A nanobody against an Actinomycetes histidine kinase

An aspartate in a surface loop marked the nanobody's site on this histidine kinase from Actinomycetes, with a proline and other charged residues nearby. Every structure and binding outcome described here was predicted by computation, and none was measured.

The target, possibly a single domain of the protein: MSPRVLIADDESDIRALVEIAVRRAGAQVLDSLPDGTAALAAAGRDLPDLVVLDVGMPGLDGLQVCTALRADTRTADVPVLLLSAGASPADVERGLAAGADTYLLKPFRVSELADRIRELTGDPR

The starting nanobody: QLQLVESGGGLVQAGGSMRLSCAASRNFGGYSPGWHRQAPGKQRELVAKIVLSRINYADSVKGRFTISRDNTKNTVYLQMNSLKVEDTAVYYCAAVKKSRGEEYWGQGTQVTVSS

Predicted complex (target, then binder):
Amino acid sequence: MSPRVLIADDESDIRALVEIAVRRAGAQVLDSLPDGTAALAAAGRDLPDLVVLDVGMPGLDGLQVCTALRADTRTADVPVLLLSAGASPADVERGLAAGADTYLLKPFRVSELADRIRELTGDPR
Amino acid sequence: QLQLVESGGGLVQAGGSMRLSCAASRNFGGYSPGWHRQAPGKQRELVAKIVLSRINYADSVKGRFTISRDNTKNTVYLQMNSLKVEDTAVYYCAAVKKSRGEEYWGQGTQVTVSS
Repeated sequence: MSPRVLIADDESDIRALVEIAVRRAGAQVLDSLPDGTAALAAAGRDLPDLVVLDVGMPGLDGLQVCTALRADTRTADVPVLLLSAGASPADVERGLAAGADTYLLKPFRVSELADRIRELTGDPR
Repeated sequence: QLQLVESGGGLVQAGGSMRLSCAASRNFGGYSPGWHRQAPGKQRELVAKIVLSRINYADSVKGRFTISRDNTKNTVYLQMNSLKVEDTAVYYCAAVKKSRGEEYWGQGTQVTVSS
């Protein structure tokens, strides 16, 4: 059964690229959402195999979404890949401290993102 | 079906160390391996689990127990140091995938810590 991936990013062009990477990874797009509030609700409802989550969303940002997922016992184990333009060691540390499993910089290659999705949703190497 | 077999349990004096092993019949894949324990008269409780690169420990074992895995051997370990009498329990290996509502359990191995 194909892994189900939830996407959250406020930029529709980025969501489209992530959807391509999800499909190239052999996974299914569960939903592709424009904001963090919708993402948090969908993750709790559908329990995805992975959330690909933009950090820089207005309102409830990606770090806040990740923190909330970890605080709720139903979703605490859901894998999270953060997408962010923030390249500093401090930015990466904040992402991991919020509970993300991996942190990927924008801009990204579709092949790079697909590889990371395979790693997070498939057999460990 | 994923089958899990625990080994390494037994009797140990307080302050001692013991290592438990859990061998899986195949690759764990996307399942999250972990250890739970059930002391006499108590409910089964989580001891430690691995979710991707994240590791969670029960507060009662933090700093004393270490969970690890070897994917080439389909095996998960629990290193237990500074053992206390209250660590006496049957220890169970589990592999869980919450997104699919699936969980597999071993039959357990007894750990007894004597004072």

Residues were numbered sequentially along each chain, without an antibody scheme, making that aspartate D77. Each round made replacements in the incumbent, the best nanobody so far, and was judged against it. Only improvements were carried forward.

Round 1 made R54→D in CDR2. The arginine had formed a salt bridge with target D101, hydrogen-bonded to the backbone of A76 and lain against R70 despite their like charges. The variant looked like a far worse binder than the incumbent in the prediction. It had no reliable pose, but a carboxylate here would probably be repelled by D101.

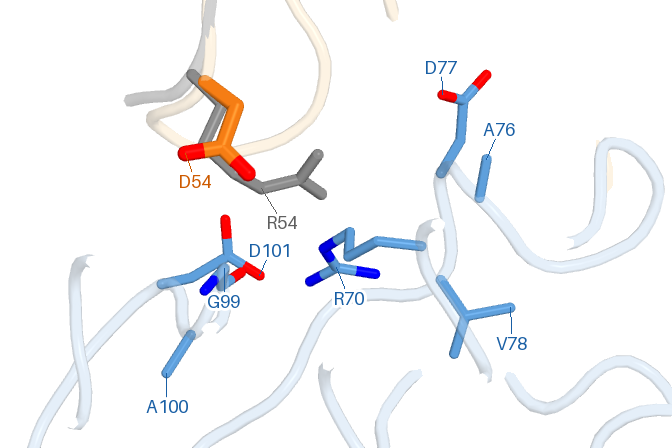
R54→D laid onto the incumbent's pose near target R70, A76 and D101, with the old side chain gray, the new one orange and target residues blue. The close-ups each come from a single predicted structure, whose polar contacts are dashed; the text follows the consensus of the predictions, so the two can differ.

Round 2 made R100→N in CDR3, where the arginine had rested on target M1 and hydrogen-bonded to its backbone. Placed in the incumbent, the replacement shifted predicted binding very unfavorably. The new contacts were uncertain, though asparagine may have lacked the reach or charge needed here.

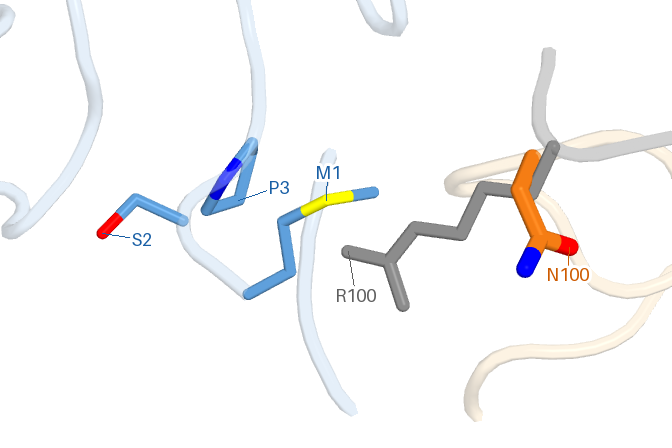
R100→N laid onto the incumbent's pose near target M1, S2 and P3.

Round 3 made R54→F, replacing the arginine that touched target R70, A76 and D101. Following the replacement, the modelled complex was far less stable. No dependable pose emerged. Phenylalanine offered bulk but neither charge nor side-chain hydrogen bonds, suggesting that filling the space was insufficient.

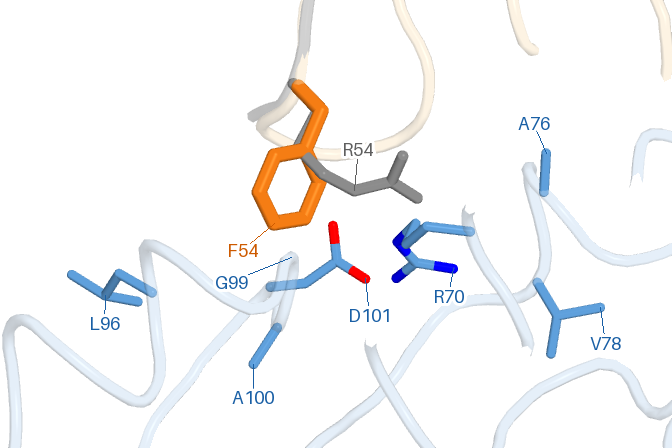
R54→F laid onto the incumbent's pose near target R70, A76 and D101.

Round 4 made V51→H in CDR2, where the valine had sat against target D77. The variant was predicted to bind far worse than the incumbent. Its placement was unresolved, and the larger ring may have crowded the D77 loop.

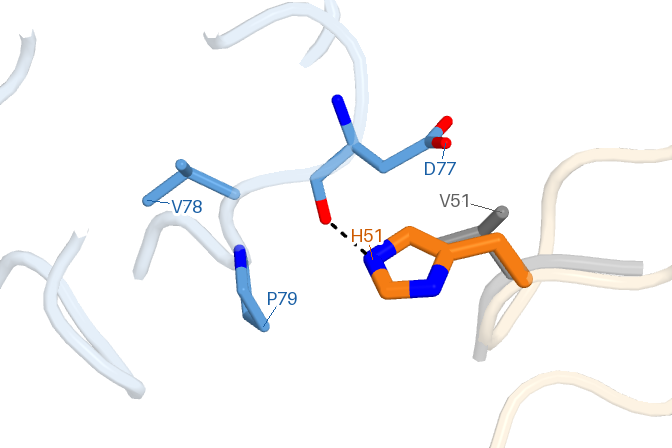
V51→H beside target D77, V78 and P79.

Round 5 paired G29→Y in CDR1 with S53→A in CDR2. The glycine had grazed target G122, D123 and P124, and the serine had just reached D101. Together the replacements left predicted binding about where it was, and neither was kept. The tyrosine lay against D123 and P124 while the alanine made no lasting contact, so their effects may have been small or offsetting.

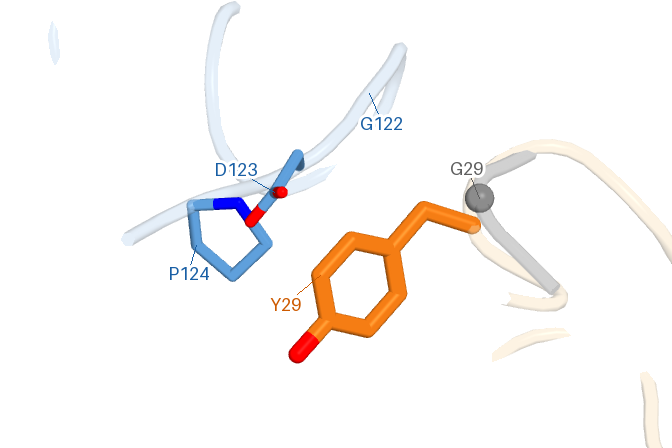
G29→Y beside target G122, D123 and P124.

Round 6 paired F28→I in CDR1 with K98→R in CDR3. The phenylalanine had made no consistent target contact, while the lysine had hydrogen-bonded to the backbone of target T73 and formed a salt bridge with D77. Afterwards the computed complex was less stable. With no trustworthy pose, the loss could not be assigned to either replacement.

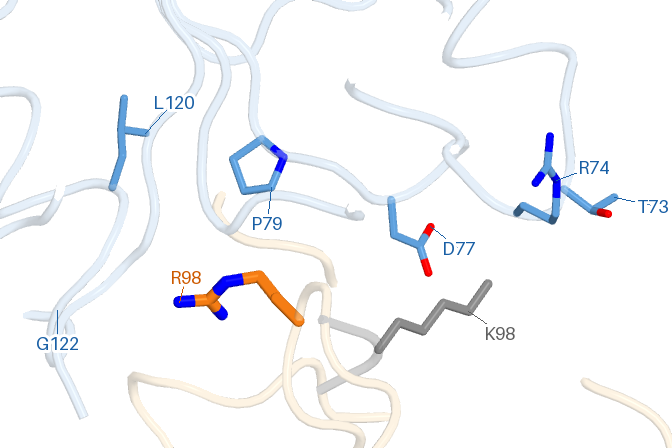
K98→R laid onto the incumbent's pose near target T73, D77 and P79.

Round 7 combined R54→F with S99→P in CDR3. The arginine had engaged target R70, A76 and D101, and the serine had touched and hydrogen-bonded to D49. In the model, this variant looked like a far worse binder. Its pose was uncertain. Proline removed the serine's hydroxyl, but R54→F had been very damaging alone, so proline's share remained unknown.

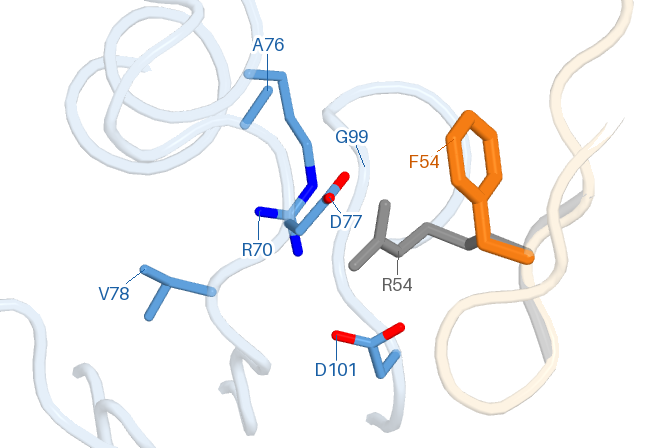
R54→F laid onto the incumbent's pose near target R70, D77 and D101.

Round 8 made G30→I in CDR1, where the glycine had only brushed target G122 and D123. The replacement shifted predicted binding favorably and entered the incumbent. Isoleucine settled against G122, probably because a target glycine leaves its backbone open to close packing by a nonpolar side chain.

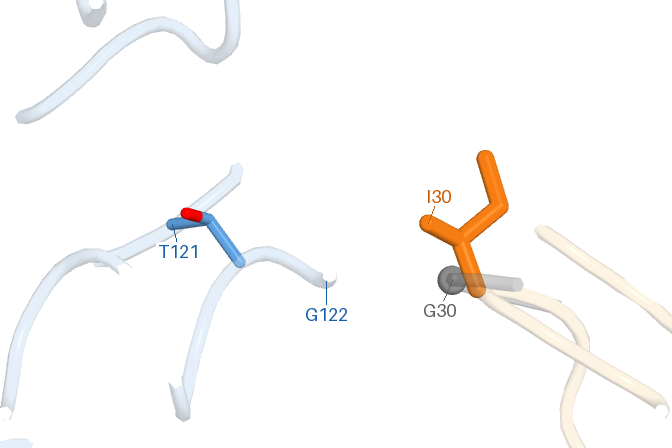
G30→I beside target T121 and G122.

Round 9 made G29→Y alone, at a glycine that now had no regular target contact. Following the replacement, the complex was predicted to be less stable. The tyrosine covered target G122, D123 and P124, and binder S99 gained packing against D49, but binder R54 lost a hydrogen bond it had been making to the D77 backbone. Next to I30, the ring may have nudged the nanobody out of position.

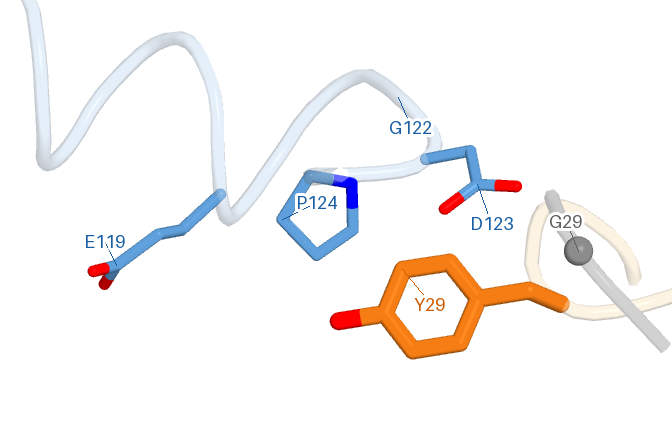
G29→Y beside target E119, G122, D123 and P124.

Round 10 paired K49→S with V51→K in CDR2. Both old residues had met target D77, the lysine through a salt bridge and the valine through packing. The variant was computed to be a far worse binder than the incumbent. It could not be placed reliably. Moving the positive charge apparently failed to reproduce the arrangement around D77, though neither replacement was isolated.

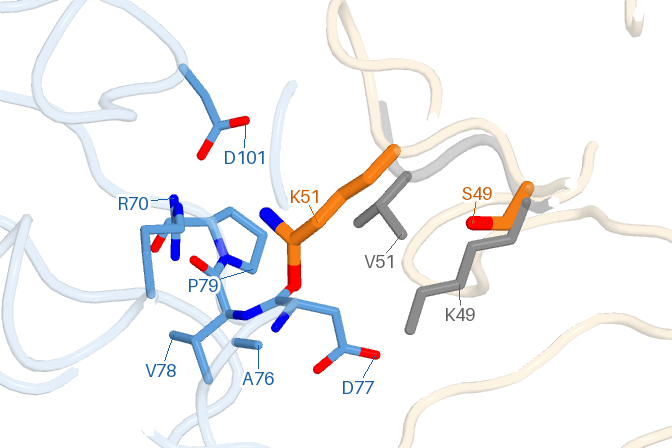
K49→S and V51→K near target A76, D77 and P79.

Round 11 paired V51→I with K98→R. Both old residues had leaned on target D77, and the lysine had also formed its salt bridge there and its hydrogen bond to T73. In the incumbent, the pair shifted modelled binding unfavorably. Both new residues touched D77 and the arginine reached P79, but the lysine's polar contacts vanished, as did hydrogen bonds from binder R54 and R100 to the target backbone. Extra bulk at either position may have disturbed the fit.

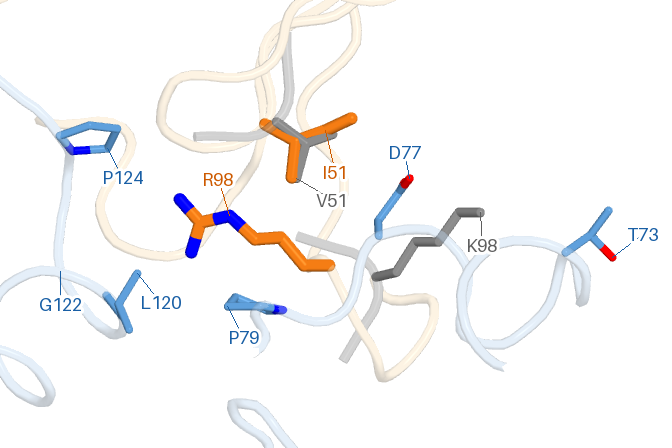
V51→I and K98→R near target T73, D77 and P79.

Round 12 made R54→D with I30 now present. The arginine had touched target R70, paired with D101 and hydrogen-bonded to the backbones of A76 and D77. After the replacement, the predicted complex was far less stable. Again no credible pose formed, and any attraction to R70 seemingly could not repay the loss of arginine.

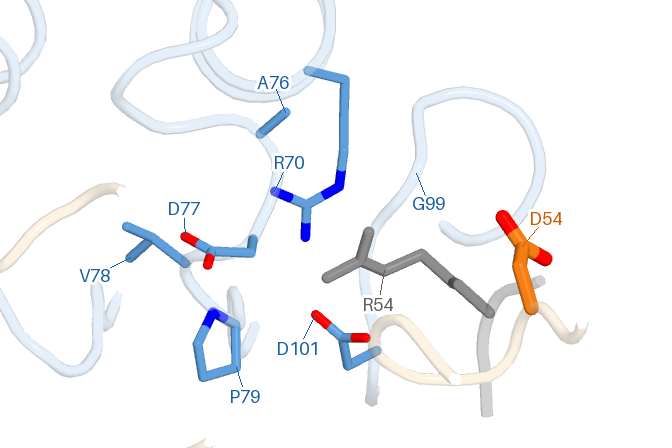
R54→D near target R70, A76, D77 and D101.

Round 13 made L52→A in CDR2, where the leucine had packed against target P79, D101 and L120. The variant looked like a worse binder in the prediction. Alanine kept P79 and D101 but fell short of L120. Binder I30 and S53 gained contacts, while K98 and S99 lost polar ones. The nonpolar patch of P79 and L120 probably needed a larger side chain to seat the nanobody.

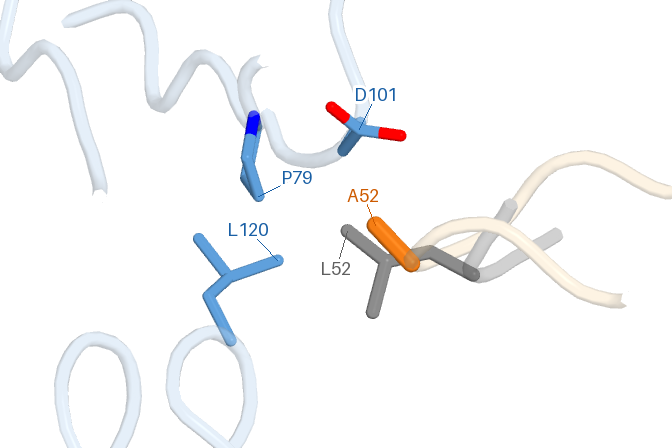
L52→A beside target P79, D101 and L120.

Round 14 made P33→V in CDR1, at a proline with no sustained target contact. The replacement moved computed binding in a favorable direction and was carried forward. Valine also stayed clear of the target, but binder S32 gained a hydrogen bond to D77, and binder I30 and S99 gained packing against T121 and D49 respectively, although K98 lost its salt bridge. Removing proline's backbone constraint may have let CDR1 settle closer.

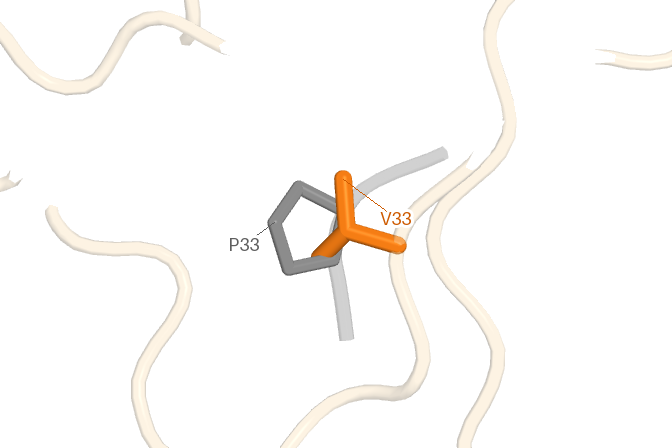
P33→V, with no target residue close enough to be drawn.

Round 15 paired L52→F with V96→I in CDR3. The leucine had contacted target P79, D101 and L120, while the valine had no steady partner on the target. Following these replacements, the modelled complex was more stable, and both were kept. Phenylalanine lay on P79 and L120, and isoleucine remained off the interface. Binder S32 gained packing against D77, while R54 lost its hydrogen bond to that residue's backbone. The ring plausibly suited the nonpolar patch, but neither replacement could be credited alone.

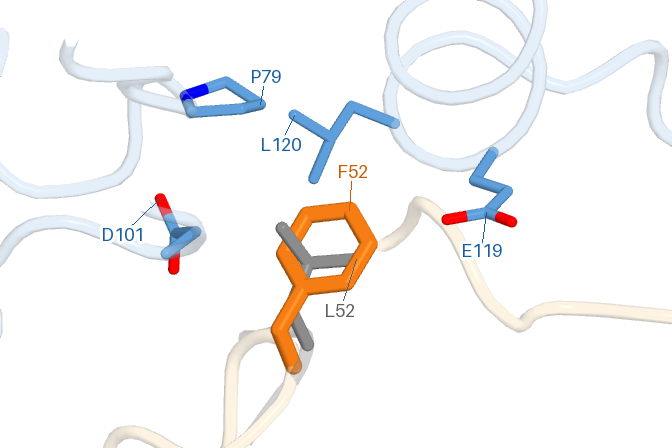
L52→F beside target P79, D101 and L120.

Round 16 made R54→H. The arginine had lain against target R70 and G99, hydrogen-bonded to the backbones of A76 and G99, and formed its salt bridge with D101. The variant was predicted to be a far worse binder than the incumbent. Histidine touched R70 and hydrogen-bonded to D101, but was presumably too short for the backbone bonds and too seldom charged for the salt bridge.

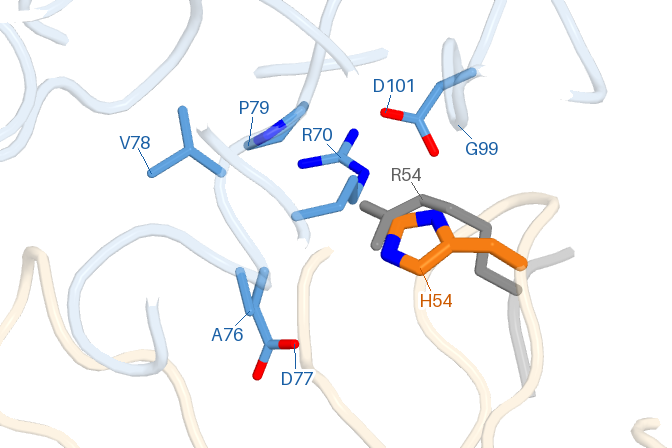
R54→H near target R70, A76, G99 and D101.

The best design overall carried G30→I, P33→V, L52→F and V96→I. It was predicted to bind far better than the start, with a confidently modelled interface.

Its sequence: QLQLVESGGGLVQAGGSMRLSCAASRNFGIYSVGWHRQAPGKQRELVAKIVFSRINYADSVKGRFTISRDNTKNTVYLQMNSLKVEDTAVYYCAAIKKSRGEEYWGQGTQVTVSS

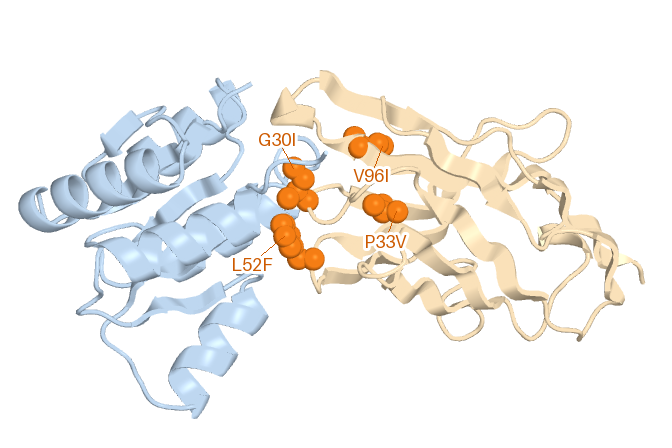
The whole final complex, with the target pale blue, the nanobody pale orange and the side chains that differ from the start as orange spheres.

Above all, the predictions favored arginine at binder position 54, whose long, positive side chain reached both target D101 and the nearby backbone. They also preferred arginine to asparagine at 100, where it ended up paired with target D49 alongside the hydrogen-bonding S99. Around target D77, the favored binder offered charge from K49, a hydrogen bond from S32 and compact packing from V51, while K98 bonded to the backbone of target T73.

Elsewhere the predictions favored a large nonpolar residue at binder position 52 over target P79 and L120, isoleucine at 30 against target G122, and valine over proline at 33. They disfavored aspartate, phenylalanine or histidine at 54, histidine at 51, alanine at 52, and tyrosine at 29 beside I30. Replacements at 49, 98 and 99 fared poorly too, but were tried only in pairs, making that warning less certain.